The target is the ribosomal silencing factor RsfS from Chromatiales.

Target sequence: MPAEEILEHVVTALENLKAVDLVKLDVRERCNFTDYMVFASGTSDRHLKAMADEAVKELKKHGMRPMNVEGDDTPQTEWVLVDFIDVIVHLMMPETRALYQLEKLWSAPAADPNA

Starting nanobody, numbered sequentially along the chain: QLQLVESGGGLVQAGGSLRLSCTASGSTLLMGWFRQGPGKEREFVAYIYTPIGITYYADSVKGRFTISRDNAKNTLYLQMNSLKSEDTAVYYCAARYLLDDEIYEVWGKGTRVTVSS

Predicted starting complex, target first:
């Protein structure tokens, strides 16, 4: 399945579950292991888990399973990652998303610490 | 400024094992290993997202190399098994970290690994 089709299905699943502040990044020029990243926030740990589950179910309808799902087994889920290889999905509580700034990590060039 | 110190390189026979270490002087978001073989460009080996511990590997090392960390020591490890002559390289630890709302990248000096046939 082309990465763009995976991306479209993921976005559809997340929008159906009313994901907050959904952002798509093309990371092919900055990342060695994937083509796209999707970032979204949820309103509770159950919302994060539901969005992850919906994305997995949606891709399964098209014959695709995630390589890995991380973070859904913690007692206080603040960050769930779903790895579809060419698309990586980051589902985070808003405070956790602001703390780690992963969108900035993958969207901006790194500053020179000596400049 | 964050500092990275690598160690653990050396001479090893093909099929052998080595463990590299990289100690960071502070918190990071992403740490990883890169390598540069003789006459080659630097290439990605492995990453870890340090806050959550998720790992990624280059295809050429999957199943043979394992990246891990010791949070108490701020130390990243690369366990290299089933070494091949093509694994001969200078191995660099690299990190990206957040300071004052900016992402910075820093590299270690490298540690040499030589795999003899």
């Amino acid at each position: 399945m082309p990465a763009e089709e995976i991306l479209e299905h993921v976005v559809t699943a997340l929008e159906n579950l009313k994901a907050v502040d959904l952002v798509k990044l093309d990371v092919r020029e900055r990342c060695n292991f994937t083509d796209y990243m999707v970032f979204a926030s949820g309103t509770s740990d159950r919302h994060l888990k539901a969005m992850a589950d919906e994305a997995v179910k949606e891709l399964k309808k098209h014959g695709m399973r995630p390589m890995n799902v991380e973070g859904d087994d913690t007692p206080q889920t603040e960050w769930v990652l779903v790895d579809f290889i060419d698309v990586i999905v980051h589902l985070m509580m808003p405070e956790t998303r602001a703390l780690y700034q992963l969108e900035k990590l993958w969207s901006a060039p790194a500053a020179d610490p000596n400049a | 400024q964050l500092q990275l110190v690598e160690s653990g390189g050396g001479l090893v026979q093909a099929g052998g094992s080595l463990r590299l270490s990289c100690t960071a002087s502070g918190s990071t978001l992403l740490m990883g290993w890169f390598r540069q073989g003789p006459g080659k460009e630097r290439e990605f080996v492995a990453y870890i997202y340090t806050p959550i511990g998720i790992t990624y590997y280059a295809d050429s090392v999957k199943g043979r190399f394992t990246i891990s960390r010791d949070n108490a020591k701020n130390t990243l490890y690369l366990q290299m098994n089933s070494l091949k002559s093509e694994d001969t390289a200078v191995y660099y630890c690299a990190a990206r970290y957040l300071l004052d709302d900016e992402i910075y990248e820093v590299w270690g000096k490298g540690t040499r690994v030589t795999v003899s046939s």

All structures here are computer models, and the binding outcomes drawn from them are predictions, not measurements.

## Position 98

What happens if we change the binder's leucine 98 to isoleucine? The mutant scores level with the starting design, which remains our template, the best design so far and the basis for each new mutant. Leu98 touches target Gln101, while Ile98 also reaches Lys104 and Leu105 on a target helix. Extra contacts alone evidently need not improve a design.

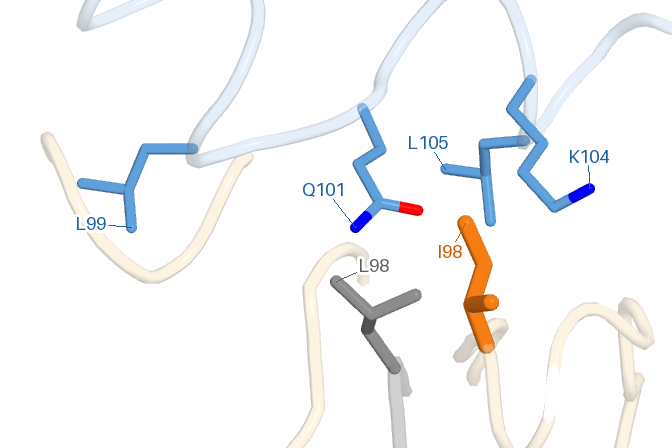
Leucine 98 to isoleucine, with the old side chain in gray, the new one in orange, and target Leu99, Gln101, Lys104 and Leu105 in blue. Here and below, any dashes link polar atoms that lie close in one sampled model; the text follows the consensus of the predictions, so the two can differ.

## Position 103

How does a larger side chain fare, with isoleucine 103 to phenylalanine? The calculation has no real preference, and the template stands. The ring adds contact with target Gln101 to those with Lys104 and Leu105. The hydrogen bond to target Ala111 survives, as it joins backbone to backbone and needs no particular side chain.

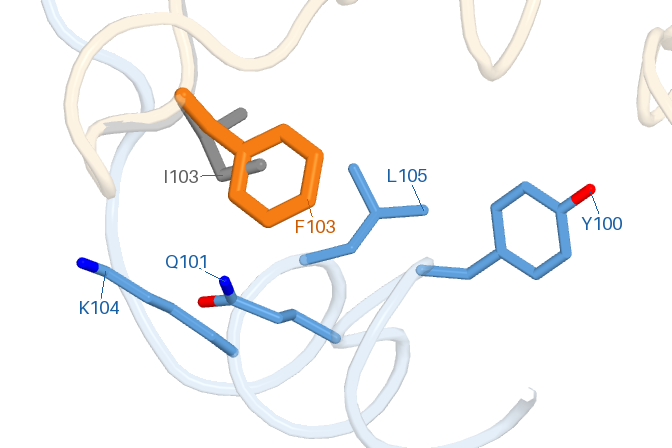
Isoleucine 103 to phenylalanine, beside target Tyr100, Gln101, Lys104 and Leu105.

## Positions 49 and 98

Suppose we combine tyrosine 49 to tryptophan with leucine 98 to isoleucine? The pair performs about like the template in silico and is not kept. Binder Tyr49 lies against target His90 and Trp106 and hydrogen bonds to the latter. Trp49 instead meets target Trp79, Tyr100 and Leu102, perhaps trading the bond for nonpolar contact, while Ile98 behaves as before.

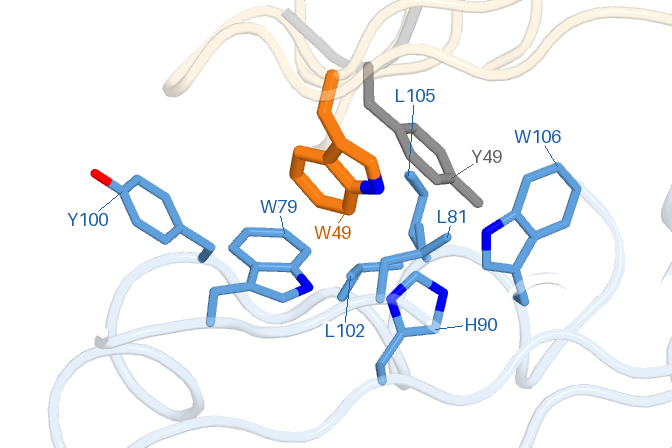
Tyrosine 49 to tryptophan, among target Trp79, Leu81, His90, Tyr100, Leu102, Leu105 and Trp106.

## Position 104

What comes of removing a hydroxyl, with tyrosine 104 to phenylalanine? It is expected neither to help nor to hurt, so Tyr104 stays. Either ring rests along the target loop at Ala111, Asp112 and Pro113, which suggests that this hydroxyl contributes little.

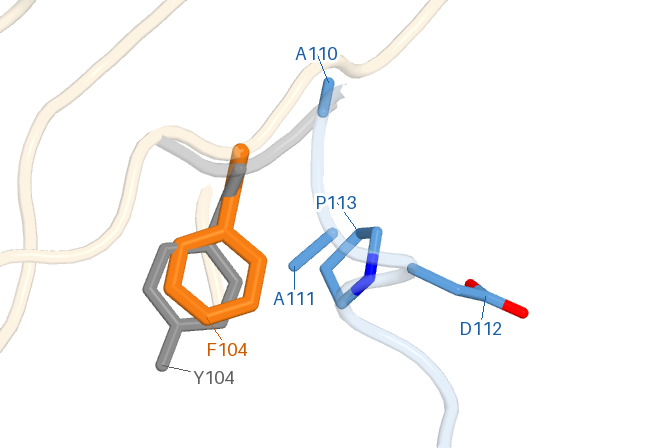
Tyrosine 104 to phenylalanine, with target Ala110, Ala111, Asp112 and Pro113.

## Position 51

And proline 51 to alanine? This mutant scores about the same as the template, which keeps its proline. Both residues touch target Tyr100, so a methyl group appears to be enough in this setting.

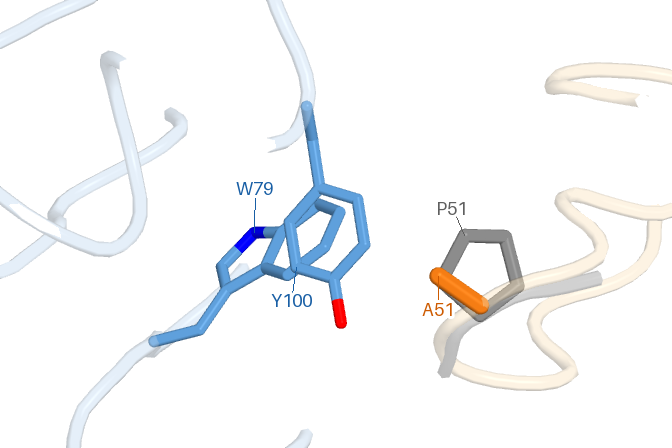
Proline 51 to alanine, near target Trp79 and Tyr100.

## Position 49

What would you expect from tyrosine 49 to serine? It is disfavored by the calculation and set aside. Serine keeps a hydroxyl but lacks the ring that reaches target His90 and Trp106. That loss is a plausible cause, but the mutant cannot be placed reliably on the target, so we have no new contacts to compare.

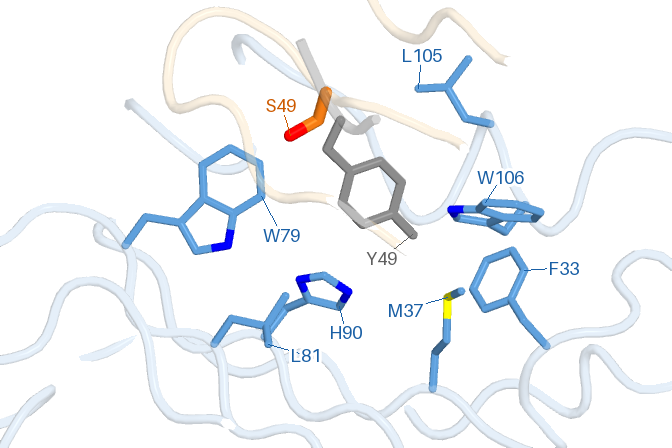
Tyrosine 49 to serine, with target Phe33, Met37, Trp79, Leu81, His90, Leu105 and Trp106.

## Positions 29 and 103

What if we shorten two side chains, leucine 29 to valine and isoleucine 103 to valine? The mutant outperforms the template in silico and takes its place. Val29 keeps the contact with target Tyr100 and adds Leu105. Val103 retains target Lys104, Leu105 and the backbone bond to Ala111, and picks up Ala108 and Ala110.

Binder Leu98 now reaches target Lys104 and Leu105 too. Smaller side chains may let the binder settle closer to the helix and the loop beyond it, though we cannot credit either substitution separately.

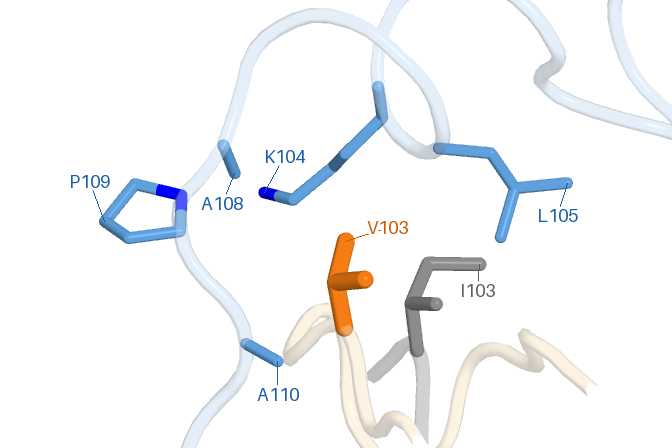
Isoleucine 103 to valine, beside target Lys104, Leu105, Ala108, Pro109 and Ala110.

## Position 56

Where does tyrosine 56 to phenylalanine land? It scores above the template, and Phe56 is carried forward. The ring sits against target Phe33 and Ile88 either way, and those nonpolar side chains offer a hydroxyl no partner. Nearby, binder Tyr49 gains contact with target Leu81 and a hydrogen bond to His90, so part of the benefit may come from better seating of a neighbor.

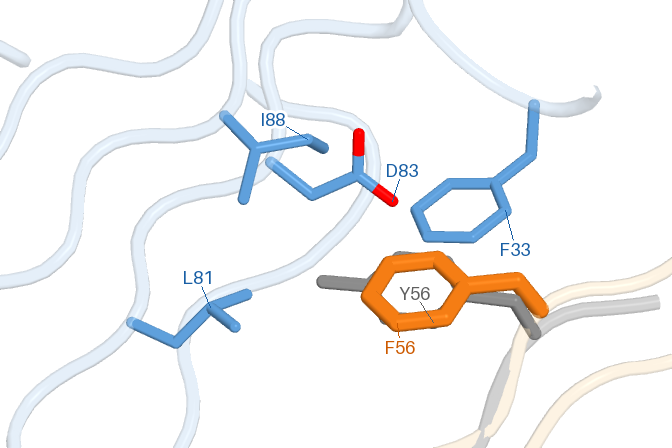
Tyrosine 56 to phenylalanine, with target Phe33, Leu81, Asp83 and Ile88.

## Position 49

How about the same chemistry elsewhere, tyrosine 49 to phenylalanine? It scores far below the template, so Tyr49 stays. The tyrosine hydrogen bonds to target His90 and Trp106 while touching Trp79, Leu81, His90 and Leu102. Phe49 cannot make those bonds and lies against target Trp79, Tyr100 and Leu102. Here the hydroxyl has partners and probably holds the ring in place, which would explain why the same substitution gives such different answers at positions 49, 56 and 104.

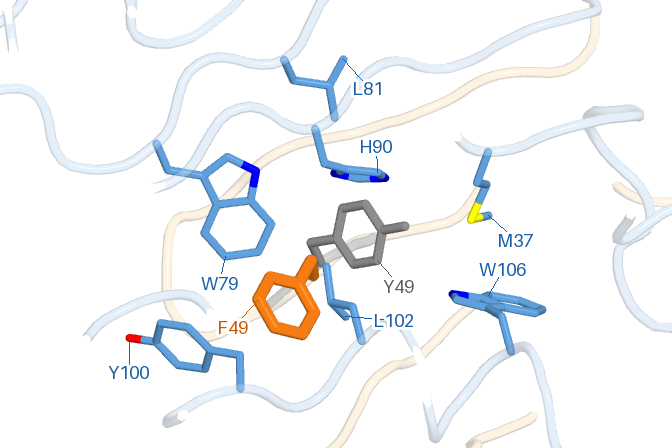
Tyrosine 49 to phenylalanine, among target Met37, Trp79, Leu81, His90, Tyr100, Leu102 and Trp106.

## Position 47

What does an acid do in place of a ring, with tyrosine 47 to glutamate? The calculation favors it, and Glu47 joins the template. Tyr47 leans on target Phe33 and Trp106. Glu47 gives up Trp106 but keeps Phe33 and hydrogen bonds to target Asn32. Glutamate seems to suit this mixed loop, offering a short hydrocarbon stem to the ring and a carboxylate to the asparagine.

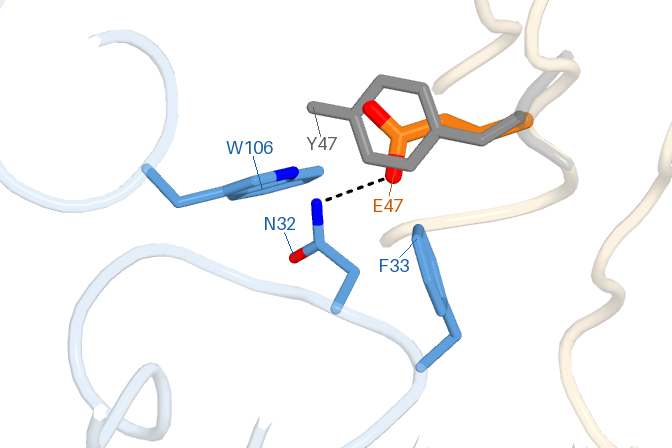
Tyrosine 47 to glutamate, near target Asn32, Phe33 and Trp106.

## Positions 56 and 98

Now, what of phenylalanine 56 to tyrosine together with leucine 98 to glutamate? The pair is expected to hurt considerably and is dropped. Tyr56 still meets target Phe33 and Ile88, but Glu98 touches only Lys104, where leucine also covers Gln101 and Leu105. Hydrogen bonds from binder Glu47 to target Asn32 and from binder Tyr49 to target His90 disappear. A salt bridge gained between binder Asp101 and target Lys104 apparently cannot compensate. This mutant alone cannot divide the blame between its substitutions.

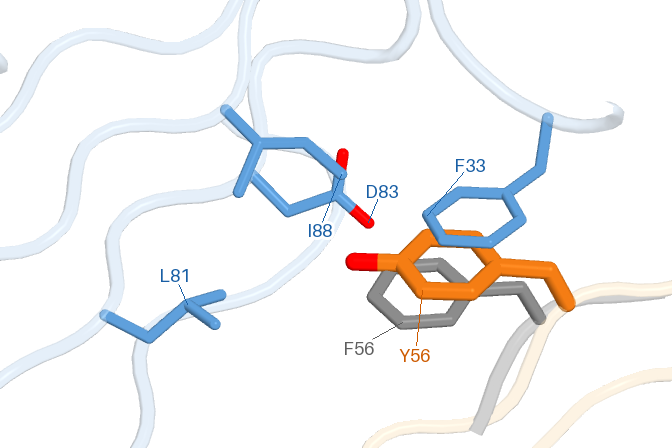
Phenylalanine 56 to tyrosine, beside target Phe33, Leu81, Asp83 and Ile88.

## Positions 49 and 54

How do tyrosine 49 to histidine and isoleucine 54 to aspartate fare together? They underperform badly in silico, leaving the template as it is. His49 touches only target Phe33, losing the tyrosine's whole network. Asp54 keeps isoleucine's contacts with target Glu70 and Leu81 and hydrogen bonds to Asn68, but it puts a negative charge beside Glu70 and Asp83. Lost packing, charge repulsion or both could be responsible.

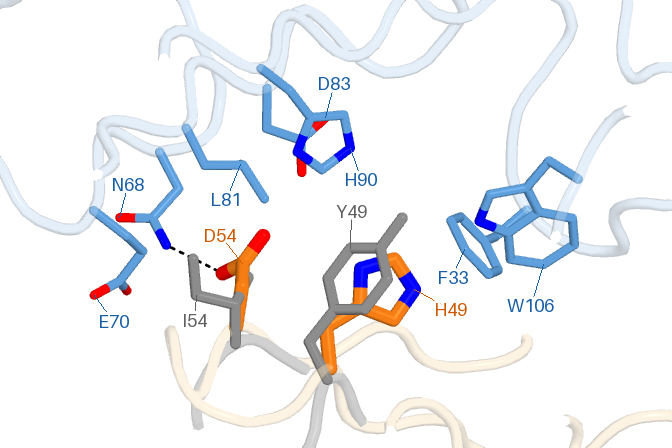
Tyrosine 49 to histidine and isoleucine 54 to aspartate, with target Phe33, Asn68, Glu70, Leu81, Asp83, His90 and Trp106.

## Positions 54 and 105

What is your guess for isoleucine 54 to lysine with glutamate 105 to valine? This mutant is favored by the calculation and becomes the template. Lys54 preserves the contacts with target Glu70 and Leu81, hydrogen bonds to Asn68 and forms a salt bridge with Asp83. Its long stem can cover the leucine while its positive tip complements the acidic strands.

Val105 rests on target Ala110, whereas Glu105 only grazes Ala110, Ala111 and Pro113. Since the substitutions arrive together, either could be contributing.

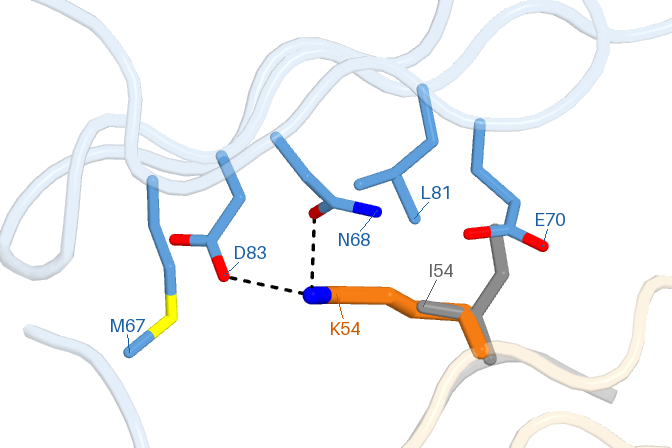
Isoleucine 54 to lysine, near target Met67, Asn68, Glu70, Leu81 and Asp83.

## Position 56

What does phenylalanine 56 to tyrosine do by itself? It is strongly disfavored by the calculation, and Phe56 remains. Contacts with target Phe33 and Ile88 persist, but binder Tyr49 loses its hydrogen bond to target His90, and binder Ile52 parts from target Leu81. The His90 bond appears when Phe56 comes in and vanishes each time tyrosine returns, suggesting that the extra hydroxyl disturbs the arrangement around Tyr49.

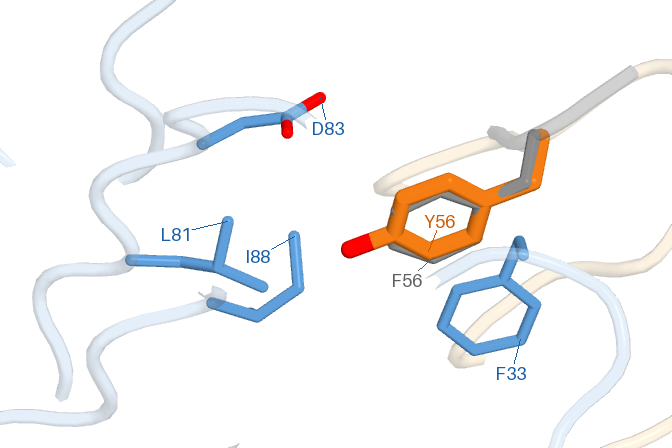
Phenylalanine 56 to tyrosine, with target Phe33, Leu81, Asp83 and Ile88.

## Positions 30 and 51

Suppose we pair leucine 30 to tyrosine with proline 51 to alanine? The result scores far below the template and is discarded. Tyr30 keeps leucine's contact with target Trp106 and adds Phe33, while binder Glu47 loses its own contact with Phe33. Ala51 retains target Tyr100 but misses Trp79, which proline touches in this template. Crowding by the new ring is one possibility. However, alanine's earlier neutrality belongs to a different template, so we cannot clear it.

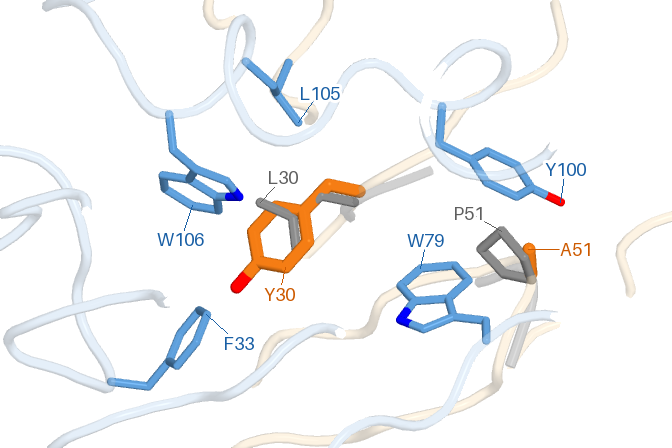
Leucine 30 to tyrosine and proline 51 to alanine, among target Phe33, Trp79, Tyr100, Leu105 and Trp106.

## Position 49

Where does tyrosine 49 to threonine leave us? It is expected to hurt a great deal, and the template is unchanged. Tyr49 spans target Phe33, Trp79, Leu81, His90 and Leu102, with hydrogen bonds to His90 and Trp106. Thr49 makes no consistent contact with the target, presumably because it is too short to fill the space or deliver its hydroxyl.

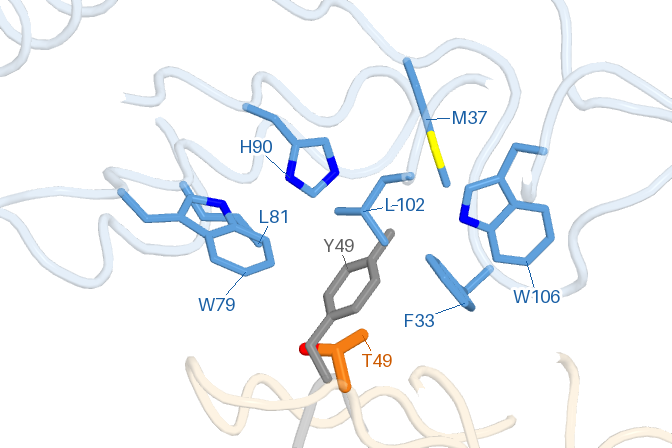
Tyrosine 49 to threonine, with target Phe33, Met37, Trp79, Leu81, His90, Leu102 and Trp106.

## Position 54

What if we return lysine 54 to isoleucine, leaving Val105 in place? The mutant underperforms in silico, so we keep lysine. Ile54 still touches target Glu70 and Leu81, but the hydrogen bond to Asn68 and the salt bridge to Asp83 are gone. This comparison isolates a predicted benefit of Lys54, most likely from its charged tip. Whether Val105 also helps remains open.

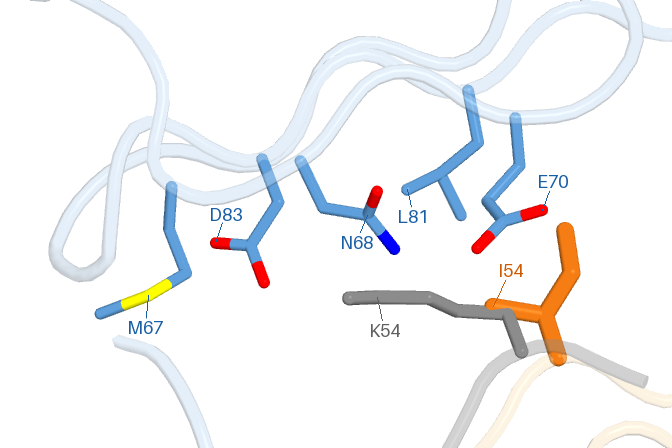
Lysine 54 to isoleucine, beside target Met67, Asn68, Glu70, Leu81 and Asp83.

## Positions 49 and 97

How does tyrosine 49 to threonine behave alongside tyrosine 97 to glutamine? The pair scores below the template and is not adopted. Thr49 now touches target Trp79 and Leu102 but lacks tyrosine's hydrogen bonds. Position 97 is peripheral, with tyrosine skimming target Leu105 and Pro113 and glutamine only Leu105. The setback is smaller than with threonine alone, perhaps because binder Leu30 gains contact with target Leu102 and Leu105, though glutamine's own contacts do not explain the difference.

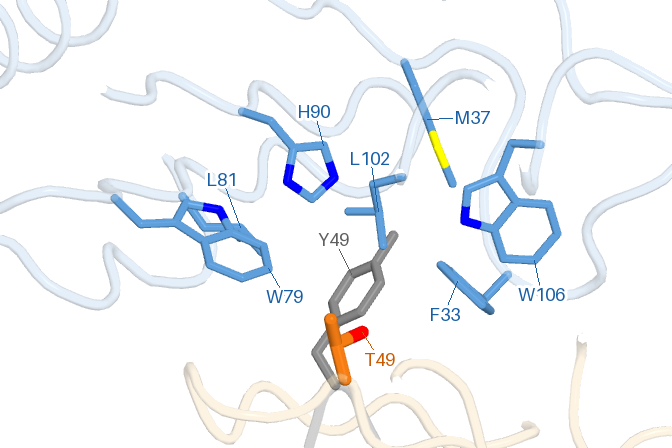
Tyrosine 49 to threonine, among target Phe33, Met37, Trp79, Leu81, His90, Leu102 and Trp106.

## What the target wants

Which design comes out on top? It is the template carrying leucine 29 to valine, tyrosine 47 to glutamate, isoleucine 54 to lysine, tyrosine 56 to phenylalanine, isoleucine 103 to valine and glutamate 105 to valine. It far outperforms the starting nanobody in silico, and its interface is modeled with confidence.

Final sequence: QLQLVESGGGLVQAGGSLRLSCTASGSTVLMGWFRQGPGKEREFVAEIYTPIGKTFYADSVKGRFTISRDNAKNTLYLQMNSLKSEDTAVYYCAARYLLDDEVYVVWGKGTRVTVSS

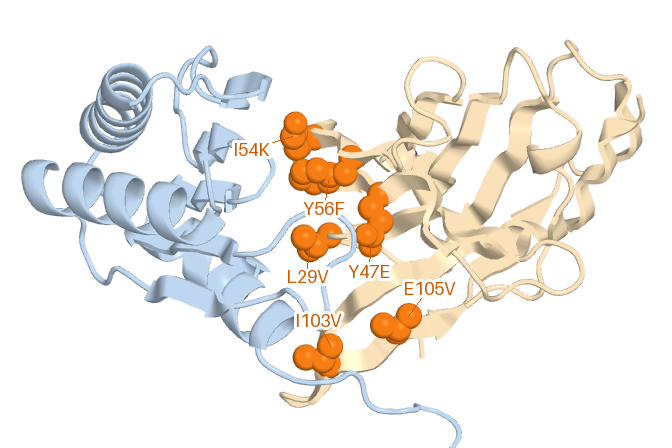
The whole final complex, with the target in pale blue, the binder in pale orange and side chains that differ from the start as orange spheres.

So what does RsfS want from a binder? At the center, the predictions favor tyrosine at position 49, with its ring among nonpolar side chains and its hydroxyl bonded to target His90 and Trp106. Around it they favor phenylalanine at 56 against target Phe33 and Ile88, a long, positive lysine at 54 facing target Glu70 and Asp83, and glutamate at 47 beside target Asn32.

Along the target's helix and following loop, they favor compact valines at binder positions 29 and 103, judged as a pair. They accept leucine or isoleucine at 98, and tyrosine or phenylalanine at 104.

The predictions argue against serine, threonine or phenylalanine at 49, where only tryptophan breaks even, in an early double mutant. They also argue against restoring the hydroxyl at 56 or isoleucine at 54. Histidine at 49, acids at 54 or 98 and tyrosine at 30 deserve caution, although each is disfavored only in company with another substitution.